# Reading the interface of a minibinder and a Roseburia DUF3783 protein

The target is a DUF3783 domain-containing protein from Roseburia.

Target sequence: MAEWQIFSTSLRKEFSLMHPVLLFYNLENSKGRTLKMLCLRLKIKIRIITKEQYNQTLGALAGIDGFPLKEEAYTGDGFTDEMLVFKGFDNALLDRFLVEFKKLHLTRIGLKAVLTEHNINWDSIALHEELLAEDKKMHEN

Starting minibinder: SSEEEEEEAFEEVLELIEKLTKRMGPGERYKLFRIIRYLIRMVREGEITLEDIVEFLRSLLAQ

In silico complex, binder last:
């Protein structure tokens, strides 16, 4: 029944594209409020992530079935960089969001990721470290 | 809520597909899966609903 597992997993991914979600990190400011209004216009669900949630899996933070919330809270120092995580965006929606973002003349948000099967079990600390490493690598060359 | 109703319908779609596959051979399952992907795309485009797919699958089980 590997055939059924592959199909049902693929179909759940298709269903997730019907309910796009954007996770907001460290954007409790005017830029973040403007982006939340954009999300409302585009029917994107908004999830604000707090430091106490940084130990949760990205899947849990995005509200995906099969990713339960952990009872313990994150107690480390966390991070203050602005960050966005995109869940359930098809290419057309992502392109539209980015075009609309540029029209708003807001300062860049340098840390952005798409939720994938590869990173869905990561927590926000692991994701943040990965995005910083990628950004540093680009600037060294 | 409307979101909860959609989630319930989606889980029912998966349940109905699984039931159908138990009485189908590999070629029939492949054809079913292709039809379902097409129908899901139509739901994403707003042409039909998940409940329409549930009704379709129930009709196939009744045969």
């Amino acid at each position: 029944m590997a055939e059924w597992q592959i199909f049902s997993t693929s179909l759940r991914k298709e269903f997730s594209l019907m309910h796009p979600v954007l996770l907001f990190y460290n954007l409790e400011n005017s830029k973040g409020r403007t982006l939340k209004m954009l999300c409302l216009r585009l029917k994107i669900k908004i999830r604000i992530i707090t430091k106490e949630q940084y130990n949760q899996t990205l899947g849990a933070l995005a509200g995906i079935d099969g990713f339960p919330l952990k009872e313990e809270a994150y107690t480390g120092d966390g991070f203050t960089d602005e960050m966005l995580v995109f869940k359930g965006f098809d290419n057309a929606l992502l392109d539209r969001f980015l075009v609309e973002f540029k029209k708003l003349h807001l300062t860049r948000i340098g840390l952005k990721a798409v939720l994938t099967e590869h990173n869905i079990n990561w927590d926000s600390i692991a994701l943040h470290e990965e995005l910083l490493a990628e950004d540093k690598k680009m600037h060294e060359n | 809520s409307s979101e909860e109703e959609e989630e319930e319908a989606f889980e029912e779609v998966l349940e109905l597909i699984e039931k159908l596959t138990k009485r189908m051979g590999p070629g029939e399952r492949y054809k079913l899966f292709r039809i379902i992907r097409y129908l899901i795309r139509m739901v994403r485009e707003g042409e039909i609903t998940l409940e329409d797919i549930v009704e379709f699958l129930r009709s196939l089980l009744a045969q």

All structures and binding effects here are computed, and only experiments could confirm them.

## The helix faces along target W4, F7, L11 and F15

Adding L14W/E18L/L50I to the binder should make binding weaker. In the starting design, binder L14 lies against target W4, S8, L11 and R12, binder E18 against target W4, and binder L50 against target F15. Tryptophan may be too large for the leucine's place, but the mutant has no reliable modelled position in which to check. The starting design stays as the template, the best design so far, from which each new mutant is made.

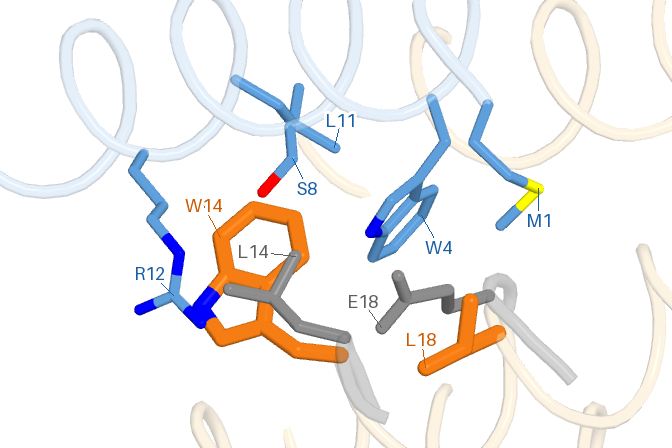
Binder L14W and E18L near target W4, S8, L11 and R12, with old side chains gray, new ones orange and target residues blue. Each close-up shows one of several predicted models, with close polar atoms joined by dashes; the description keeps to bonds found in a majority of the models.

The mutations E7Y/F10V/P26K are predicted to destabilize the complex. Binder F10 normally covers target L11, R12 and F15, binder E7 also meets that phenylalanine, and binder P26 only grazes target E3. The new contacts are uncertain, though a short, branched valine probably cannot cover the same surface as an aromatic ring.

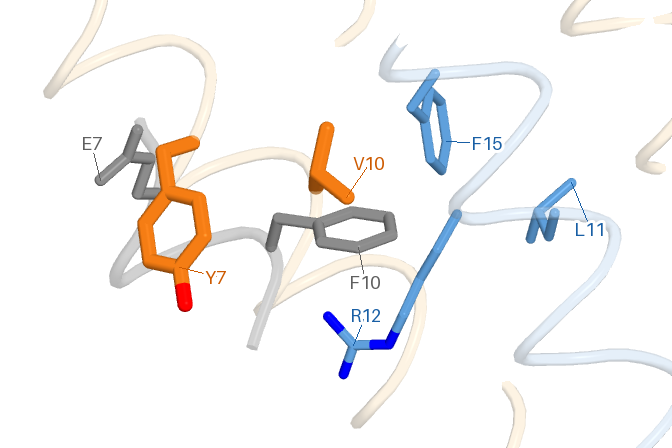
Binder F10V and E7Y beside target L11, R12 and F15.

Mutant F33L/R37Y shows a computed loss in affinity. On the template's second helix, F33 rests on target E3, W4 and F7, while R37 lies along target F7 and hydrogen-bonds to target S10. The mutant cannot be placed with confidence. Leucine offers less surface than phenylalanine, and a rigid tyrosine may not follow arginine's path, so either could be responsible.

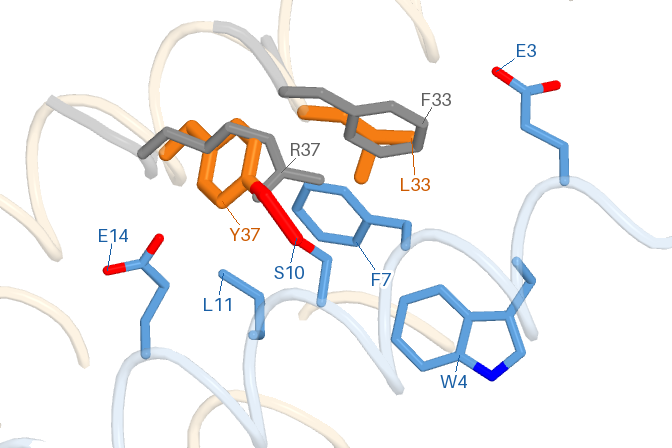
Binder R37Y and F33L with target E3, W4, F7 and S10.

Relative to the template, F10R/I17L/I40L is likely detrimental to binding. Along with the F10 ring, it alters binder I17, which touches target W4 and F7, and binder I40, which touches target M18. No dependable bound structure emerges. Putting a charge beside target R12 is the obvious suspect, although even isoleucine-to-leucine swaps change shape enough to matter.

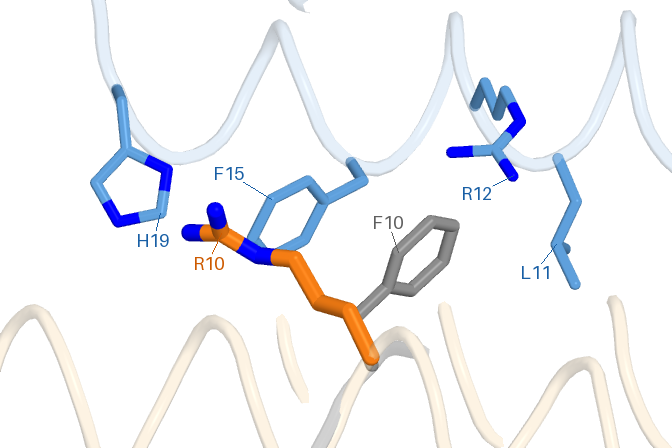
Binder F10R, overlaid on the template's pose, near target L11, R12, F15 and H19.

Introducing E3Q/E6I/L14W should loosen binding. In the template, binder E3 forms a salt bridge with target K45, and binder E6 hydrogen-bonds to target H19. Glutamine lacks the charge for the former, isoleucine lacks the polar group for the latter, and tryptophan again adds bulk at position 14. With the mutant's placement unresolved, these possible costs cannot be separated.

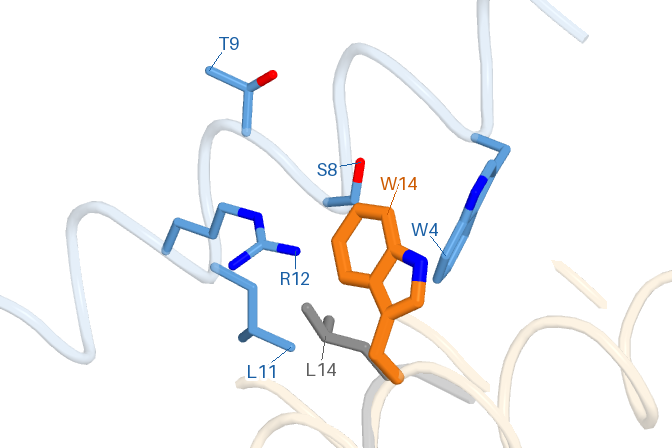
Binder L14W, superimposed on the template, among target W4, S8, T9, L11 and R12.

The expected outcome of F10H/E11M/P26A is a less stable complex. Histidine keeps a ring at binder position 10, but a smaller and more polar one, which may suit target L11 and F15 poorly. Methionine cannot reproduce the salt bridge from binder E11 to target R12. Both explanations rest on the template's contacts, since the mutant's are unclear.

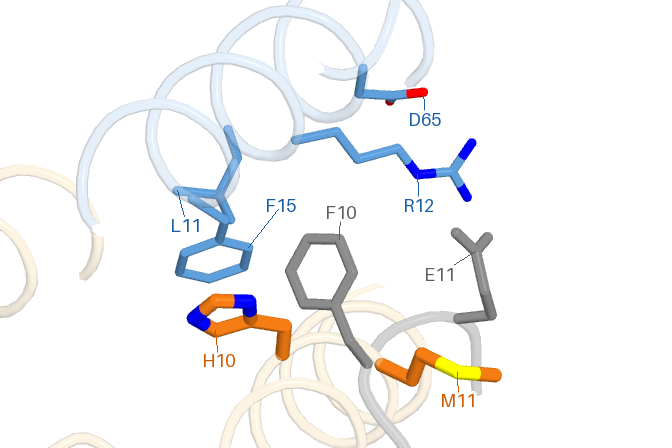
Binder F10H and E11M with target L11, R12, F15 and D65.

For mutant L14W/P26F, the prediction is a drop in affinity. It has no well-defined binding mode. Because binder P26 hardly reaches the target, suspicion falls on the tryptophan, which replaces a leucine nestled between target W4 and R12. Still, L14W never appears alone, and removing a proline could affect the start of the binder's second helix.

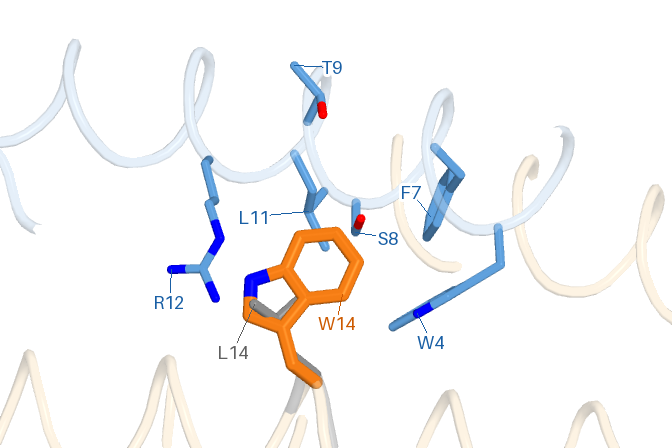
Binder L14W, placed in the template's pose, near target W4, F7, S8, L11 and R12.

E3R/L14R is likely to harm binding compared with the template. Binder position 3 reverses its charge opposite target K45, and position 14 brings a positive charge to a packed site beside target R12. Repulsion at either place is a reasonable inference, though there is no trustworthy model of the new contacts.

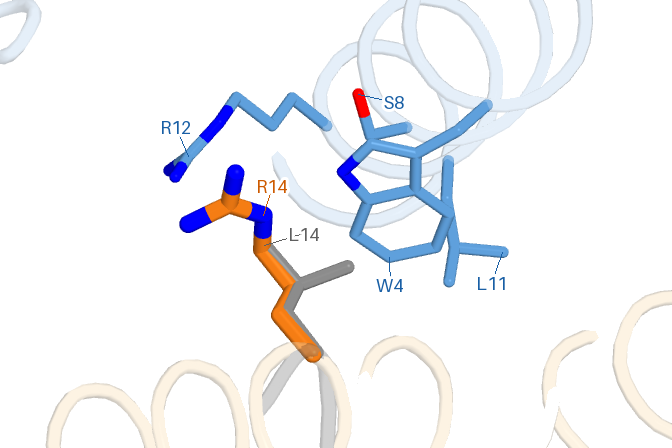
Binder L14R, overlaid on the template, with target W4, S8, L11 and R12.

With F10Y/E11Q/L50R, the binder should hold the target less tightly. The mutations add a hydroxyl to the binder's F10 ring, remove the charge that pairs with target R12, and replace a hydrophobic neighbor of target F15 with arginine. How this mutant sits is uncertain, so tyrosine itself may or may not be tolerated.

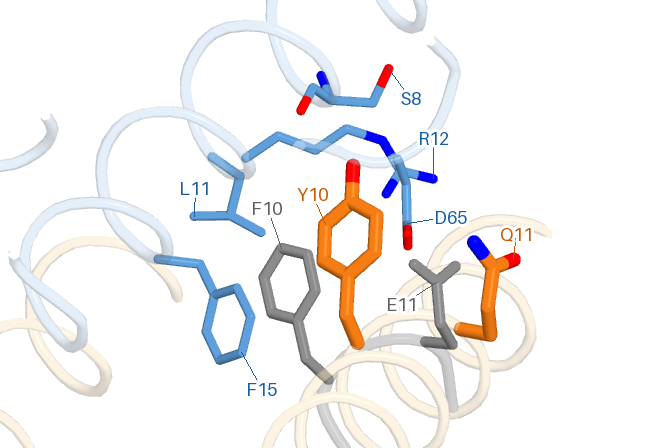
Binder F10Y and E11Q, set onto the template's pose, beside target L11, R12, F15 and D65.

T21A/L50A is computed to destabilize the complex. Binder T21 has no lasting contact with the target, whereas binder L50 reaches from the third helix to target F15. Alanine probably falls short of that ring. The mutant yields no convincing bound arrangement, however, and looser packing within the binder is also possible.

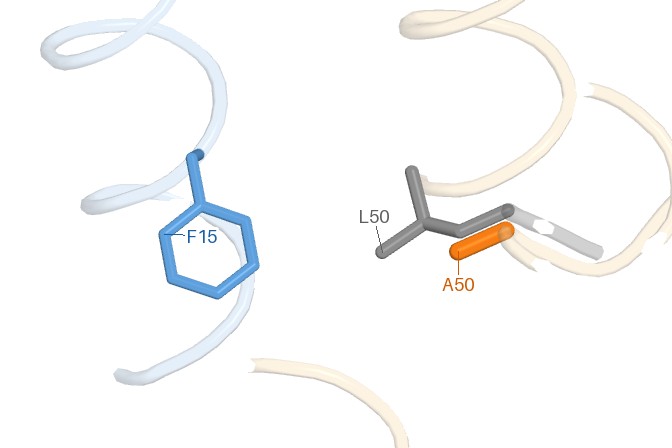
Binder L50A next to target F15.

Mutant E3Y/F33W/R37N shows essentially no change in predicted affinity. Binder Y3 trades the salt bridge to target K45 for packing on that lysine and target H19. Binder W33 keeps the phenylalanine's partners, target E3, W4 and F7. Binder N37 loses the hydrogen bond to target S10 and only brushes target F7 and L11, while binder L14 loses touch with target W4. The larger rings may offset these losses, but the mutations are not carried forward.

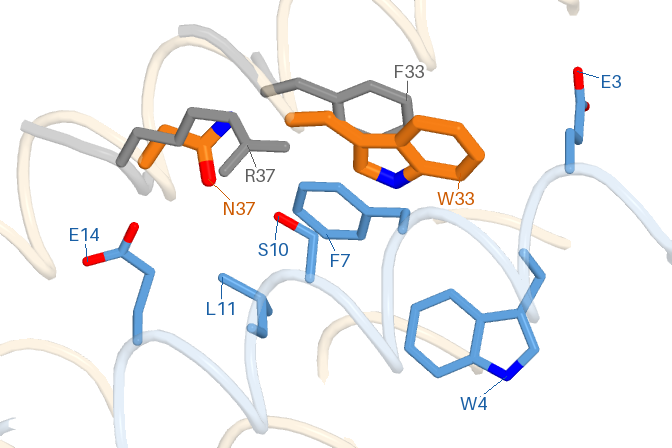
Binder F33W and R37N with target E3, W4, F7, S10 and L11.

## The surface around target F15, M18 and H19

Relative to the template, E7A/L50F is likely beneficial for binding. Binder A7 still touches target F15, and binder F50 keeps the leucine's contact with that ring while extending to target M18. Binder E6 now also lies against target F15, although binder I36 loses target L11.

Phenylalanine packs well against both aromatic rings and methionine, and alanine favors a helix while removing a charge from a hydrophobic neighborhood. Either mutation could account for the gain. Both are kept, and this mutant becomes the template.

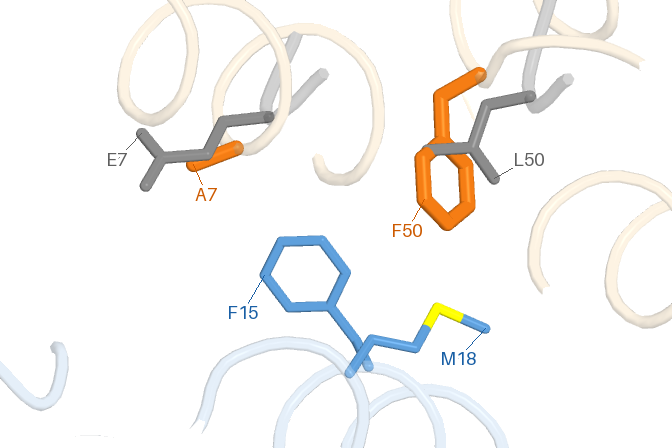
Binder L50F and E7A beside target F15 and M18.

Adding E3Y/E6Q to this template should make little difference to binding. Binder Y3 gives up the salt bridge with target K45 and settles on target F15 and H19. Binder Q6 preserves the hydrogen bond to target H19, suggesting that this bond needs no charge, but no longer meets target F15. Binder R44 also loses target M18. The exchanges seem to balance, and the template is unchanged.

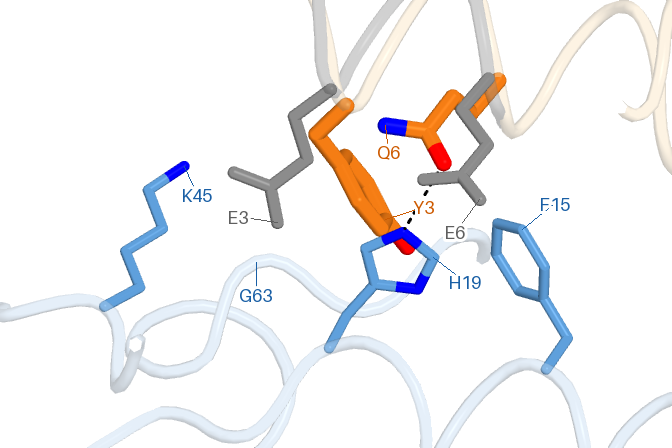
Binder E3Y and E6Q near target F15, H19, K45 and G63.

The predicted outcome of E6Y/E11W is a severely destabilized complex. In the template, binder E6 touches target F15 and hydrogen-bonds to target H19, while binder E11 pairs with target R12 despite lying near the like-charged target D65. The mutant cannot be positioned reliably. Any relief from that repulsion is apparently outweighed, perhaps by lost polar contacts or by the bulk of the new rings.

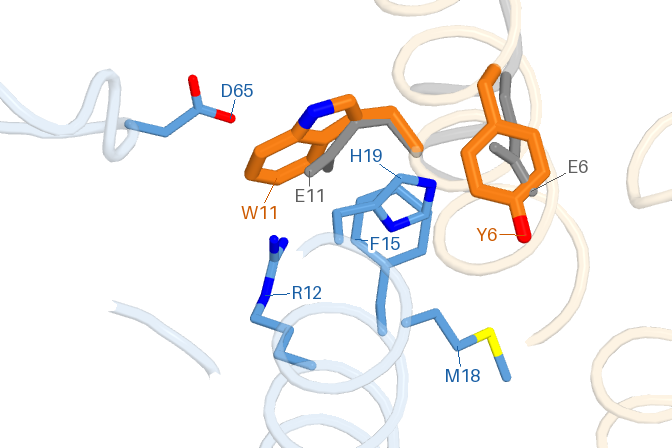
Binder E6Y and E11W, superimposed on the template, with target R12, F15, H19 and D65.

Mutant A7Q/E11D/F50Y shows a large computed loss in affinity. Its contacts are undetermined, but the template suggests why modest changes could add up. Glutamine puts a longer, polar side chain beside target F15, aspartate keeps the charge but has less reach toward target R12, and tyrosine brings a hydroxyl to the hydrophobic patch of target F15 and M18.

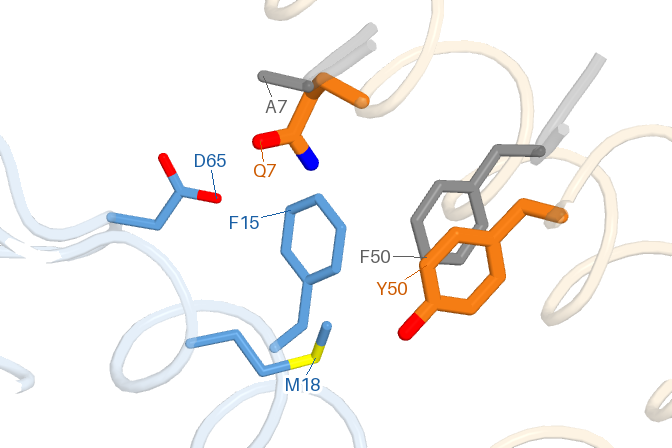
Binder F50Y and A7Q near target F15, M18 and D65.

## The flanks at target E14 and the G63 loop

E4Q/E8P/I40M is likely to be highly beneficial for binding relative to the template. Binder I40 only skims target L11 and E14 in this template, whereas the longer, flexible M40 packs against both. Binder Q4 reaches target G63, where the glutamate had no stable contact. Nearby, binder E3 switches its salt bridge from target K45 to K87 and gains target F15, binder A7 meets target D65, and binder E11 no longer sits close to that aspartate's negative charge.

Binder position 8 has no persistent target contact before or after. Proline usually disturbs a helix, so it might reshape the start of this one, but it could equally be a passenger. No mutation can take sole credit, and all three enter the new template.

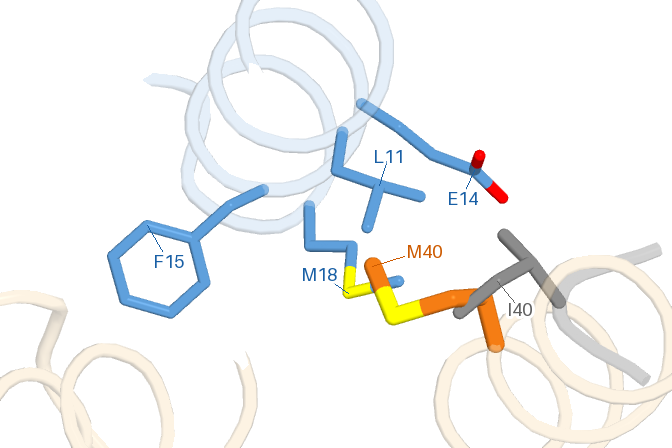
Binder I40M with target L11, E14, F15 and M18.

Introducing K31R/R44A should leave binding about the same. Binder position 31 does not steadily engage the target with either side chain. Binder R44, which forms salt bridges to target E14 and D90 in the starting design, has only glancing contact with target E14 and M18 in this template. After the change, binder A44 and M40 both rest on target M18. The arginine appears dispensable here, but neither mutation is retained.

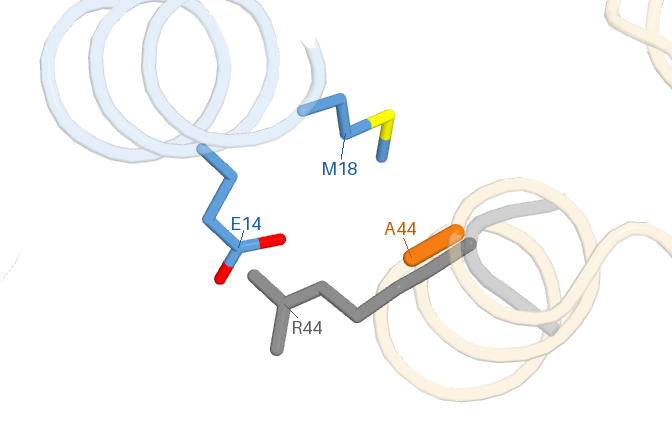
Binder R44A beside target E14 and M18.

E3A/P26E is expected to destabilize the complex greatly. Binder A3 still touches target F15 and H19 but cannot form the salt bridge to target K87. Binder Q4 loses target G63, binder A7 loses target D65, and binder E11 is again near that aspartate's charge. The salt bridge may therefore help hold the first helix against this loop. Position 26 has no consistent target contact in either form, so contacts cannot explain any part it plays.

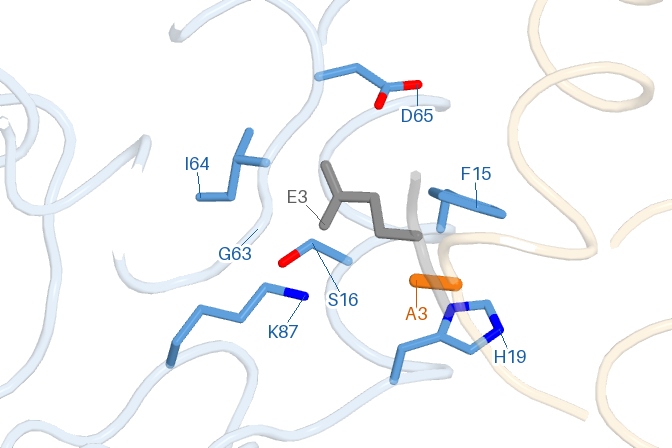
Binder E3A among target F15, H19, G63, D65 and K87.

## The interface as a whole

The best design carries E4Q/E7A/E8P/I40M/L50F. It is predicted to bind far better than the starting design, with moderate confidence in the modelled interface.

Final sequence: SSEQEEAPAFEEVLELIEKLTKRMGPGERYKLFRIIRYLMRMVREGEITFEDIVEFLRSLLAQ

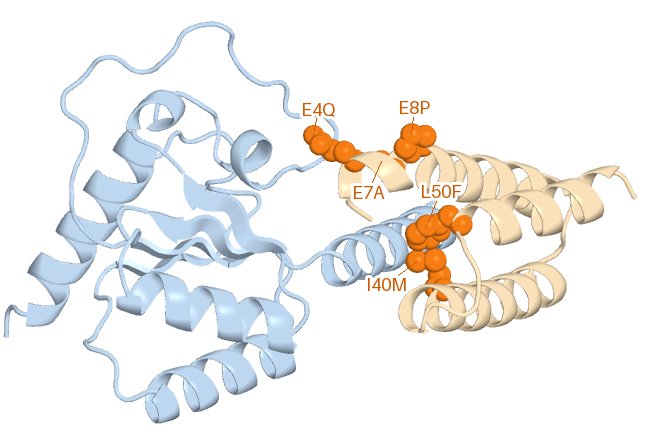
The whole final complex, with the target pale blue, the binder pale orange and side chains that differ from the start as orange spheres.

The predictions favor a hydrophobic strip, made of binder F10, L14, I17, F33 and I36, covering target W4, F7, L11 and F15. They favor extending it with methionine at binder position 40 and phenylalanine at 50, the latter reaching target M18, together with a small alanine at 7 and a neutral glutamine at 4. Tryptophan appears acceptable at binder position 33.

Around that strip, the favored design pairs binder E11 with target R12 and binder E3 with target K87. It keeps a hydrogen-bonding side chain at binder position 6 for target H19, along with polar links from binder E18, R29 and R37 to target W4, E3 and S10, respectively.

Because the mutations come in groups, the cautions about single binder positions are inferences. The predictions argue against replacing F10, putting bulk or charge at 14, shortening or neutralizing E11, and placing small or polar residues at 50. They also disfavor trimming binder E3 to alanine once it pairs with target K87, at least alongside P26E.